The target was translation initiation factor IF-3 from Neisseria gonorrhoeae.

Target sequence: MIAQEREARINGEITAKEVRLISESGEQLGVVSVREALAMAEGQDVDLVEISPTAKPPVCKLMDYGKYKYQQAKKRDEAKKNQKQVQIKEIKFRPGTDEGDYQIKMRNINRFLADGDKVKVTLRFRGREMAHQQLGAQLLERVKEDLAEVAQIESFPKMEGRQMVMMIAPKKK

Starting minibinder sequence: DDVERRVKIPLTKDPGVFTVRLYMPSEGRPEKRIEVRVPYEGKSDDQIVREMMRQLRRLFREDPEYRSFLSTLRIVLRELVEELLQ

Predicted starting complex, target first:
Amino acid sequence: MIAQEREARINGEITAKEVRLISESGEQLGVVSVREALAMAEGQDVDLVEISPTAKPPVCKLMDYGKYKYQQAKKRDEAKKNQKQVQIKEIKFRPGTDEGDYQIKMRNINRFLADGDKVKVTLRFRGREMAHQQLGAQLLERVKEDLAEVAQIESFPKMEGRQMVMMIAPKKK
Amino acid sequence: DDVERRVKIPLTKDPGVFTVRLYMPSEGRPEKRIEVRVPYEGKSDDQIVREMMRQLRRLFREDPEYRSFLSTLRIVLRELVEELLQ
Repeated sequence: MIAQEREARINGEITAKEVRLISESGEQLGVVSVREALAMAEGQDVDLVEISPTAKPPVCKLMDYGKYKYQQAKKRDEAKKNQKQVQIKEIKFRPGTDEGDYQIKMRNINRFLADGDKVKVTLRFRGREMAHQQLGAQLLERVKEDLAEVAQIESFPKMEGRQMVMMIAPKKK
Repeated sequence: DDVERRVKIPLTKDPGVFTVRLYMPSEGRPEKRIEVRVPYEGKSDDQIVREMMRQLRRLFREDPEYRSFLSTLRIVLRELVEELLQ
């Protein structure tokens, strides 16, 4: 199932026979038939809106649904202006990462970048591997080159203790 | 070892105050949630980010897992502050 923002059922779209009805002002009017609820909506020149379809019985509210949708869109737009976020995915390599494992990690990195995430690439050296930091640098250079068309470097490879760290982000247009 | 770490960093601009939230997974424990609030009026972007980092450093103190993210956090927070103040 593909997740989408769900629009409420209104008026004739409501399938239940009975509903818990809430007035436009928010007063609970009890459980009524959908036919009675529709009559009230028509009499008040508003919509019957199913706001809680999973309740037993479903909860419906009398409201101008068009006005409600406009107000919700306006709230959403204002919230987007006032909040931003970044996600970071950390992917670990070893100096001896074999080709199969490399391709699996690269597939994951490409997916994260396509989703708009930043990726922290970490290569940890153990024991004698510390003497071969050049192999680690070559591996991260390969990662950079393989991602050149979809990514930009935010932090070039550098040693932090026993690990080499690089930060990458999706390319800006 | 293919252990993947996911970090979320939402920044919210409330009246007069930035709210930084940090969501970091912890193995075998609930996701750690950290919240920092920093006034932004009358301050440059650099001053705002510096105060954010000062508070985050205090919360992370002697935890090596979080300390390795401090330089990353500074870069990300500067980007987010610039986006929300433009």

All structures and effects on binding described here are a prediction model's estimates, presumably reasonable but not measured.

The first variant carried the binder mutations D2E and V76Y. Asp2, in the N-terminal loop, had formed a salt bridge with target Lys105, while Val76, in helix 2, had rested on target Val86, Ile88 and Lys118. Predicted binding was far weaker. Glu2 kept the bridge and Tyr76 added contacts with target Met167 and Glu154, but binder Arg5 lost its backbone hydrogen bond and salt bridge to target Glu90. The bulky ring may have disturbed the seating of the binder's first strand.

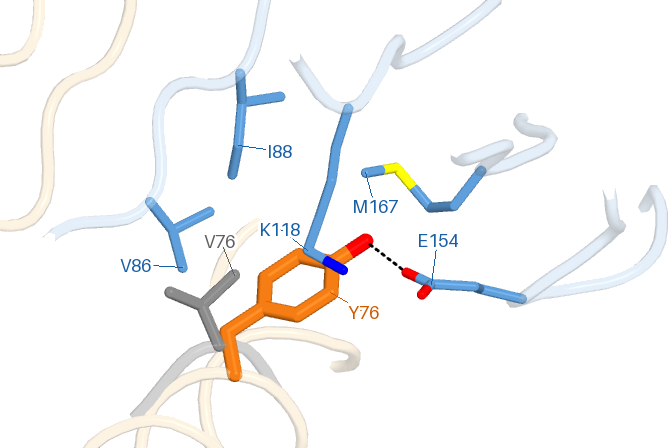
V76Y beside target Val86, Ile88, Lys118, Glu154 and Met167, with the old side chain gray, the new one orange and target residues blue. Each close-up shows one of several predicted models, with close polar atoms joined by dashes; the discussion ignores those that don't recur across predictions.

The starting design remained the baseline for E4P, V7I and S71M. In strand 1, Glu4 had touched target Phe112 and Val7 had paired with the backbone of target Ile88; Ser71, in helix 2, had grazed target Glu160. This variant ranked worse. Pro4 added target Ile91, Ile7 kept the pairing and Met71 made little contact. Proline, which lacks an amide hydrogen, may have suited the strand poorly.

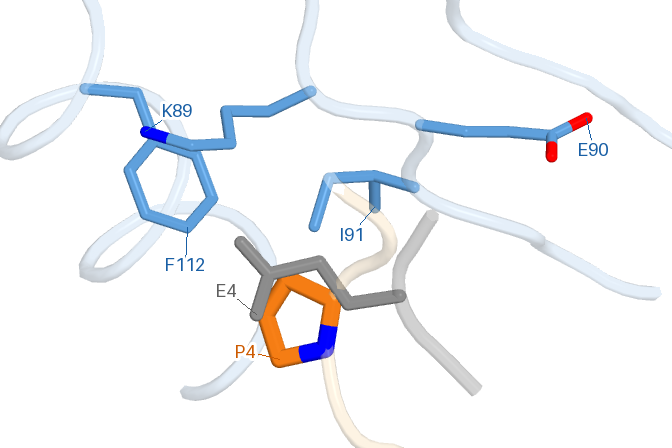
E4P with target Lys89, Glu90, Ile91 and Phe112.

T12E changed a strand residue that had brushed target Asn82 and Gln83, and R78G a helix 2 residue without a steady target partner. The pair was predicted to be harmful. Glu12 settled against target Gln83, so the cost perhaps came from glycine destabilizing the helix.

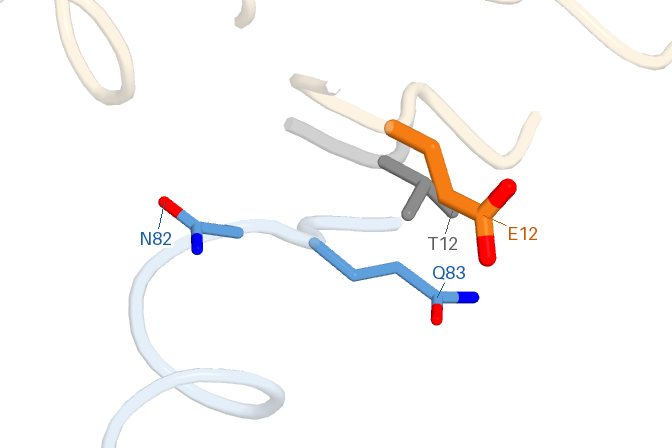
T12E near target Asn82 and Gln83.

Next came V3Y, V7I and I9M. Val3 had scarcely reached target Glu90 and Lys92, while Val7 and Ile9 had made backbone hydrogen bonds to target Ile88 and Val86. Predicted binding was about the same. Tyr3 lay against target Lys89 and Phe112, and both backbone bonds persisted, suggesting room for similar hydrophobic side chains at positions 7 and 9.

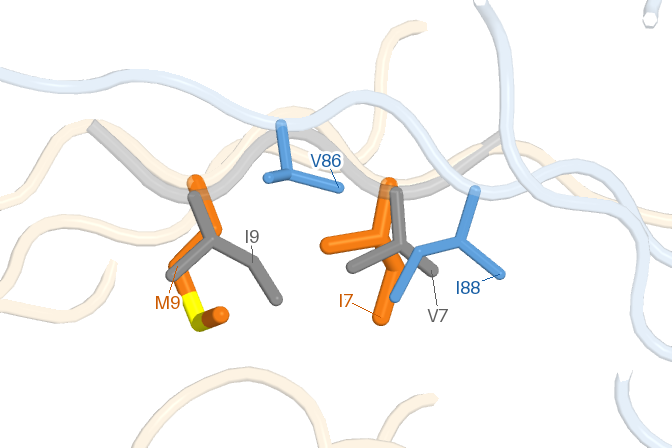
I9M and V7I opposite target Val86 and Ile88.

V7Q and L11M altered strand residues paired with target Ile88 and Lys84, respectively. The variant probably ranked worse. Both pairings survived, but binder Asp2 and Arg5 lost their salt bridges, with binder Asp1 taking over target Lys105. Polar glutamine may have been a poor neighbor for target Ile88.

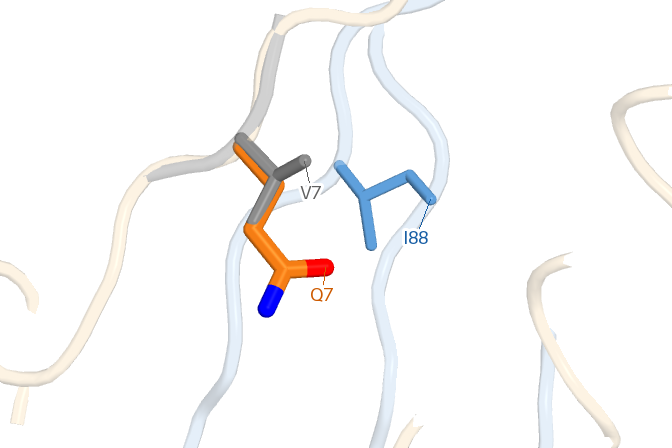
V7Q opposite target Ile88.

Another variant combined L11M, T12E and E51D. Leu11 had paired with target Lys84, Thr12 had skimmed target Asn82 and Gln83, and Glu51, in helix 1, had no lasting target contact. Together the mutations were predicted to be helpful, and all three entered the baseline. Met11 kept the pairing, and Glu12 hydrogen-bonded to target Gln83. That bond may have secured the strand's end, although T12E had also appeared in a losing combination.

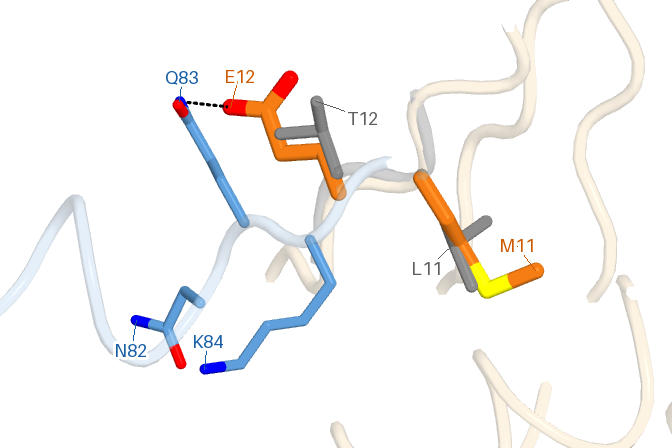
L11M and T12E with target Asn82, Gln83 and Lys84.

K8Y and P10Q changed the middle of strand 1, where Lys8 had lain against target Gln87 and Pro10 had hardly met target Lys84 and Gln85. Predicted binding was stronger, and this variant became the baseline. Tyr8 stayed on target Gln87, while Gln10 contacted target Gln83 and Gln85. Removing proline plausibly allowed a more regular strand, though the two mutations were not tested separately.

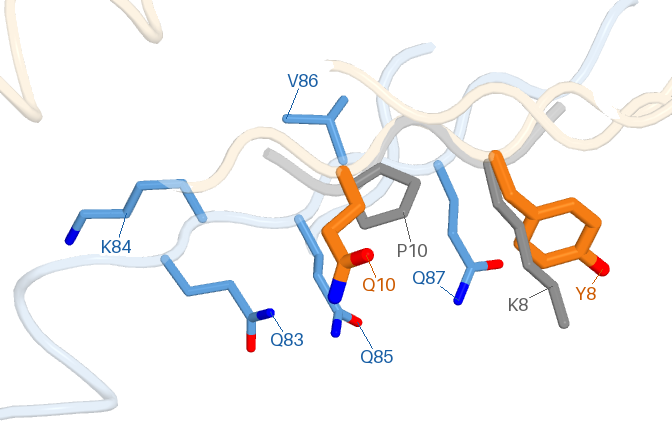
K8Y and P10Q along target Gln83 to Gln87.

In helix 2, F69R replaced a ring lying on target Glu90 and Lys120, and V76L enlarged a side chain touching target Val86 and Lys118. The result ranked far worse. Arg69 nearly lost both partners, and Leu76 contacted target Ile88 in place of Val86. Arginine may have been repelled by target Lys120, and leucine, like tyrosine earlier, may have been too large for position 76.

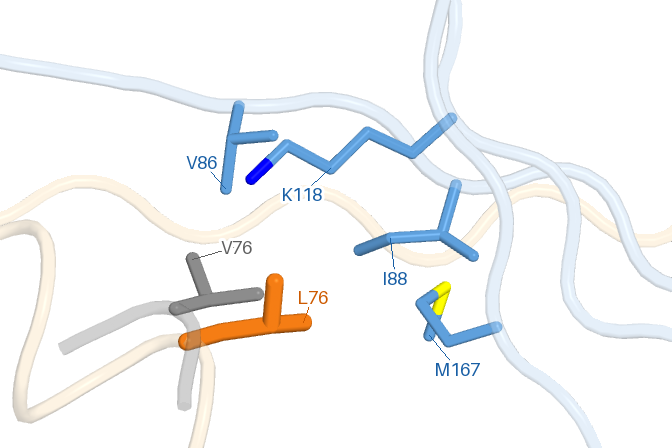
V76L among target Val86, Ile88, Lys118 and Met167.

E4V, Q10E and D14K all fell in strand 1. Glu4 by then paired with target Glu90 and touched target Lys92, Gln10 touched target Gln83 and Gln85, and Asp14 had no stable target partner. The set was predicted to be harmless but brought no gain and was not kept. Val4 preserved the contacts and Glu10 added a hydrogen bond to target Gln83, so position 4 apparently did not need its charge.

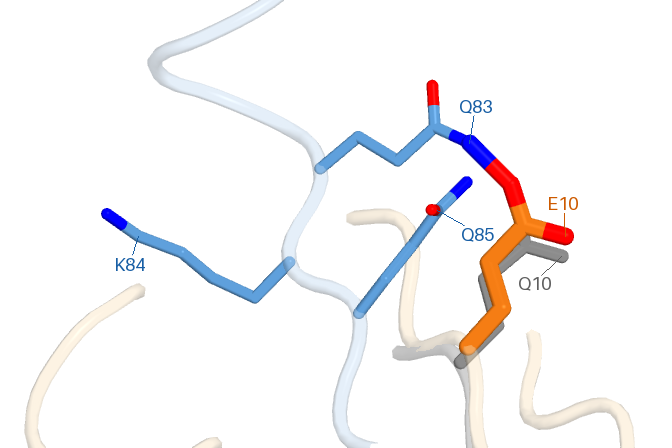
Q10E beside target Gln83, Lys84 and Gln85.

V7I was then combined with S68D. Val7 had paired with target Ile88, and Ser68, in helix 2, had made a backbone hydrogen bond to target Lys120. This variant ranked better and became the baseline. Both bonds remained, and Asp68 added a salt bridge to target Lys120 and a hydrogen bond to target Gln163, despite lying near the like charge of target Glu90. Binder Arg5 also regained its salt bridge. The aspartate seemed the likelier contributor, since earlier variants containing V7I had brought no gain.

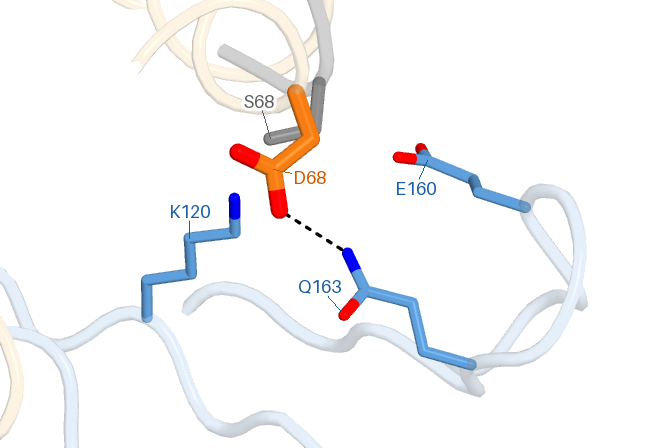
S68D with target Lys120, Glu160 and Gln163.

Y8T, Q10Y and L84H followed. Tyr8 had touched target Gln87, Gln10 target Gln83 and Gln85, and Leu84, late in helix 2, target Asn82 through Lys84. Predicted binding weakened. Thr8 kept its partner and Tyr10 hydrogen-bonded to target Gln85, but His84 retained only target Lys84, and binder Met11 and Lys13 lost their backbone pairing. The leucine may have helped hold this target segment against the strand.

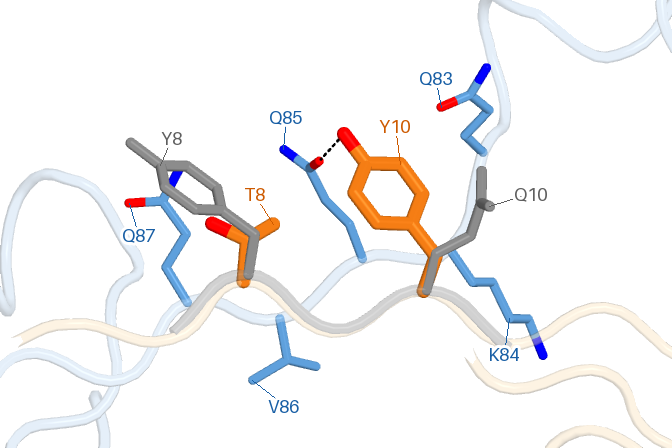
Q10Y and Y8T along target Gln83 to Gln87, with the old binder laid onto the new pose.

Y8K and E12T restored two starting residues. Tyr8 had rested on target Gln87, while Glu12 by then only grazed target Asn82 and Gln83. The ranking hardly moved, and the baseline stood. Lys8 touched target Gln85 and Gln87, and Thr12 remained peripheral, suggesting that neither replaced side chain was essential.

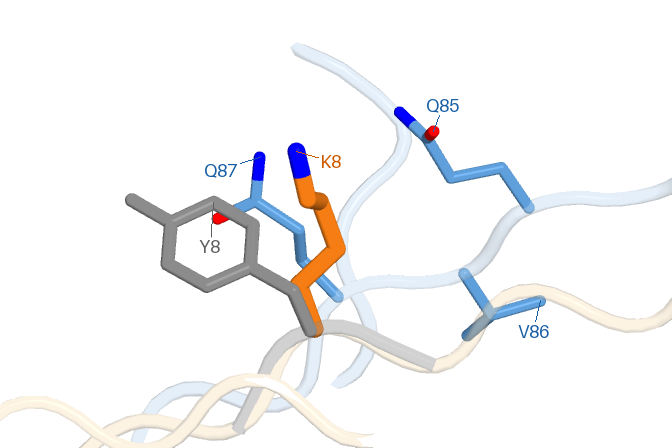
Y8K beside target Gln85, Val86 and Gln87.

D2H, K13Q and L73I were tried together. Asp2 had bridged to target Lys105, Lys13 had paired with target Asn82, and Leu73, in helix 2, had no persistent target contact. They were predicted to be very harmful. His2 touched target Ile104 and Lys105 without a salt bridge, and Gln13 kept the pairing. Because that bridge had been lost harmlessly before, the contacts did not readily explain so large a drop.

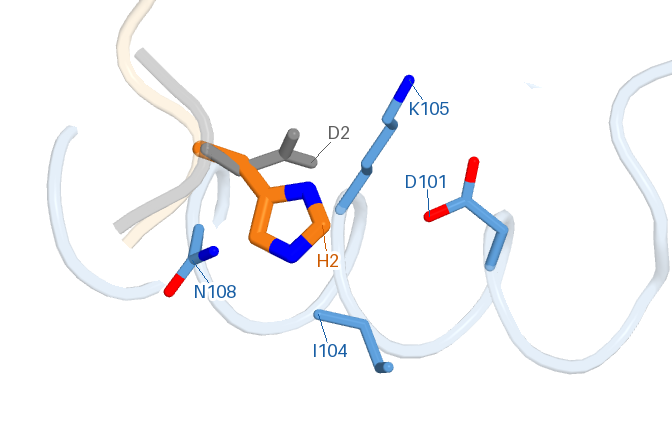
D2H near target Asp101, Ile104, Lys105 and Asn108.

I7Y and I9S replaced the isoleucines paired with target Ile88 and Val86, of which Ile9 had also leaned on target Ile88. Predicted binding was much weaker. Tyr7 touched target Ile88 and hydrogen-bonded to target Glu90, but Ser9 gave up the hydrophobic contact and binder Glu4 lost its backbone pairing. Serine probably left the target's nonpolar patch poorly covered, and tyrosine may have crowded the strand.

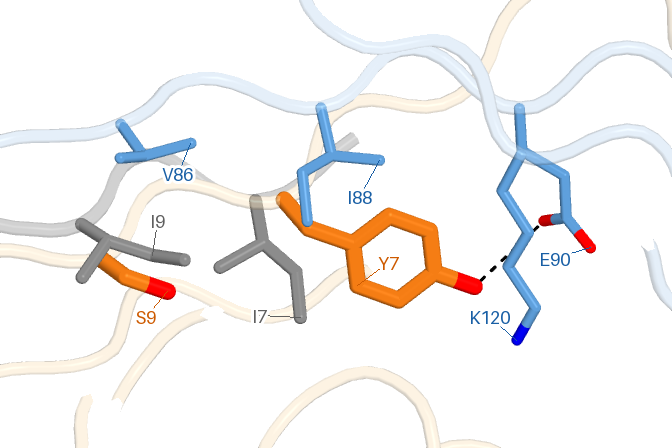
I7Y and I9S with target Val86, Ile88, Glu90 and Lys120.

E4V and I7W changed residues paired with target Glu90 and Ile88. The variant ranked worse. Both pairings held, but binder Asp68 lost its bond to target Gln163 and binder Phe69 its contact with target Glu90. As E4V had been tolerated in another combination, the likelier cause was tryptophan nudging helix 2.

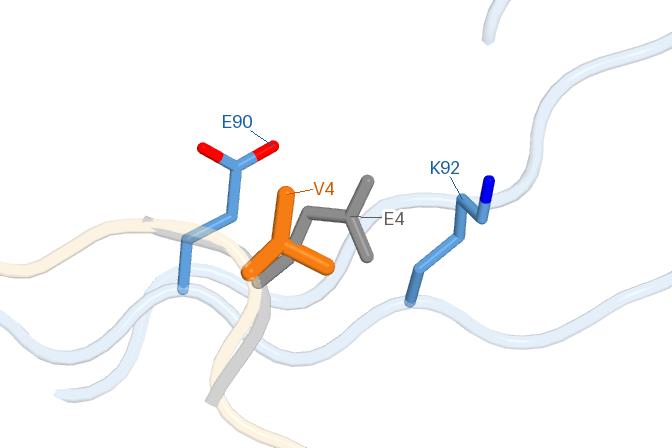
E4V beside target Glu90 and Lys92.

In the variant with D1S, Y8K and Q10L, Asp1 had made a backbone hydrogen bond to target Asn108, Tyr8 had touched target Gln87, and Gln10 target Gln83 and Gln85. The mutations were predicted to be harmless, though they were not adopted. Ser1 kept the bond, Lys8 stayed on target Gln87, and both Lys8 and Leu10 touched target Gln85. This tolerance suggested that the earlier gain at positions 8 and 10 owed more to losing proline than to a particular replacement.

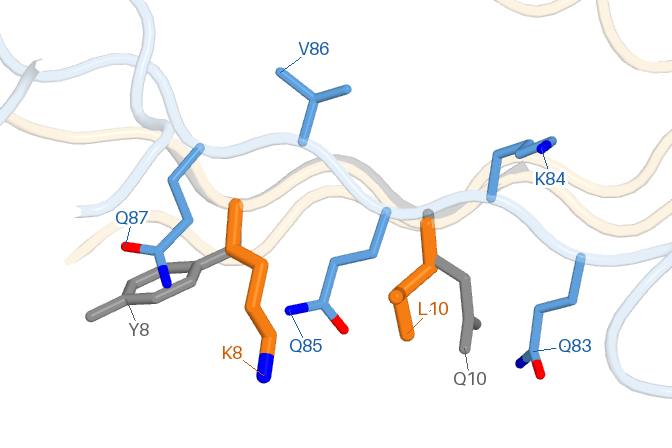
Y8K and Q10L along target Gln83 to Gln87.

Y8K and M11L reverted the residue lying on target Gln87 and the one paired with target Lys84. Predicted binding was essentially unchanged, and the baseline was retained. Lys8 and Leu11 made the same contacts, consistent with this stretch relying mainly on its backbone.

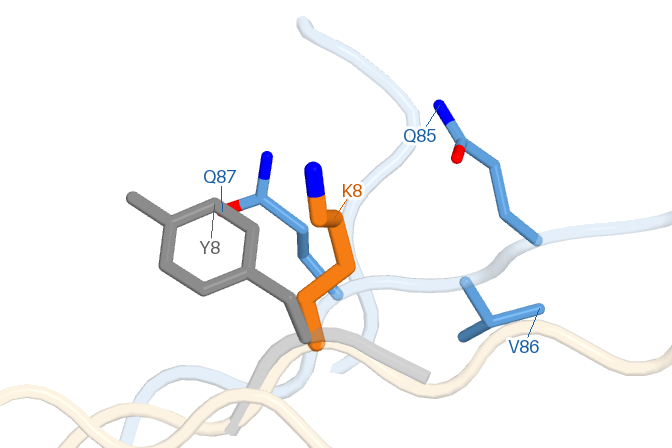
Y8K with target Gln85, Val86 and Gln87.

D1S and Y8K, at the contacts with target Asn108 and Gln87, were also combined with E79M. Glu79, in helix 2, had bridged to target Lys118 and Lys172 while sitting near target Glu154. The variant ranked about level and was not carried forward. Ser1 lost its contact, Lys8 added target Gln85, and Met79 lay against target Glu154. Relief of charge repulsion may have offset the lost bridges.

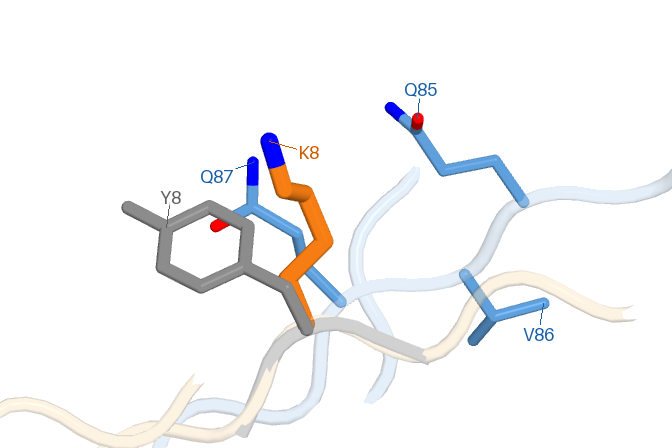
Y8K near target Gln85, Val86 and Gln87.

Q10W and M11N replaced the glutamine touching target Gln83 and Gln85 and the methionine paired with target Lys84. This variant ranked far worse. The binder shifted: Trp10 lay on target Ala79, Lys80 and Gln83, Asn11 lost the pairing, and binder Val3 and Arg5 paired with target Glu90 and Ile88, a slip of two residues. Asparagine's low strand propensity, tryptophan's bulk or both may have upset the register.

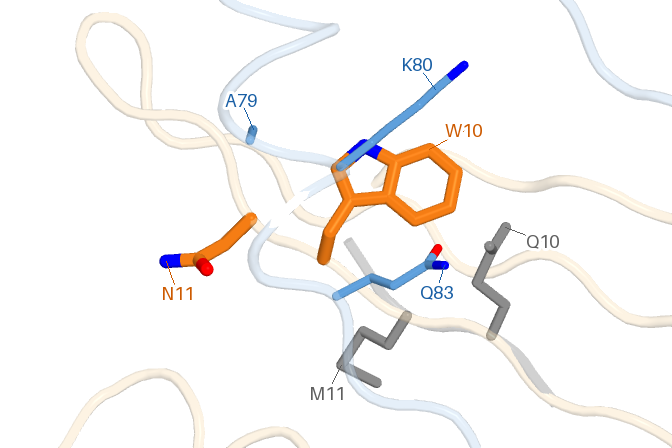
Q10W and M11N with target Ala79, Lys80 and Gln83, with the old binder laid onto the new pose.

The best design overall carried V7I, K8Y, P10Q, L11M, T12E, E51D and S68D. It ranked far better than the start, and its interface was predicted with confidence.

Final sequence: DDVERRIYIQMEKDPGVFTVRLYMPSEGRPEKRIEVRVPYEGKSDDQIVRDMMRQLRRLFREDPEYRDFLSTLRIVLRELVEELLQ

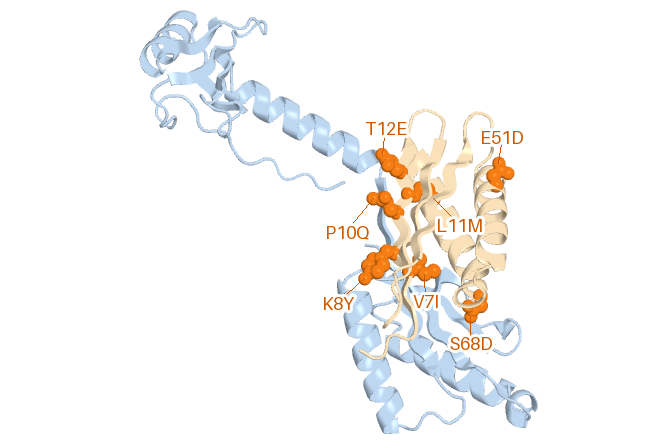
The whole final complex, with the target pale blue, the binder pale orange and side chains that differ from the start as orange spheres.

The predictions favored a binder whose strand, at positions 4, 5, 7, 9, 11 and 13, paired with the target backbone from Glu90 back to Asn82. Medium-sized hydrophobic side chains suited binder positions 7, 9 and 11, while positions 8, 10 and 12 accepted varied chemistry. Helix 2 completed the interface, with binder Thr72, Val76 and Leu80 covering target Val86, Ile88 and Met167, and binder Leu84 resting on target Asn82 through Lys84. Beside target Lys120, the favored arrangement was an acidic residue at binder position 68 and an aromatic ring at 69.

Since mutations always came in groups, the liabilities could only be inferred. The predictions argued against proline in the pairing strand, glycine in helix 2, large aromatics at binder positions 7 and 10, bulkier replacements for valine at 76, a positive charge at 69, and polar residues at 9, 11, 84 and probably 7.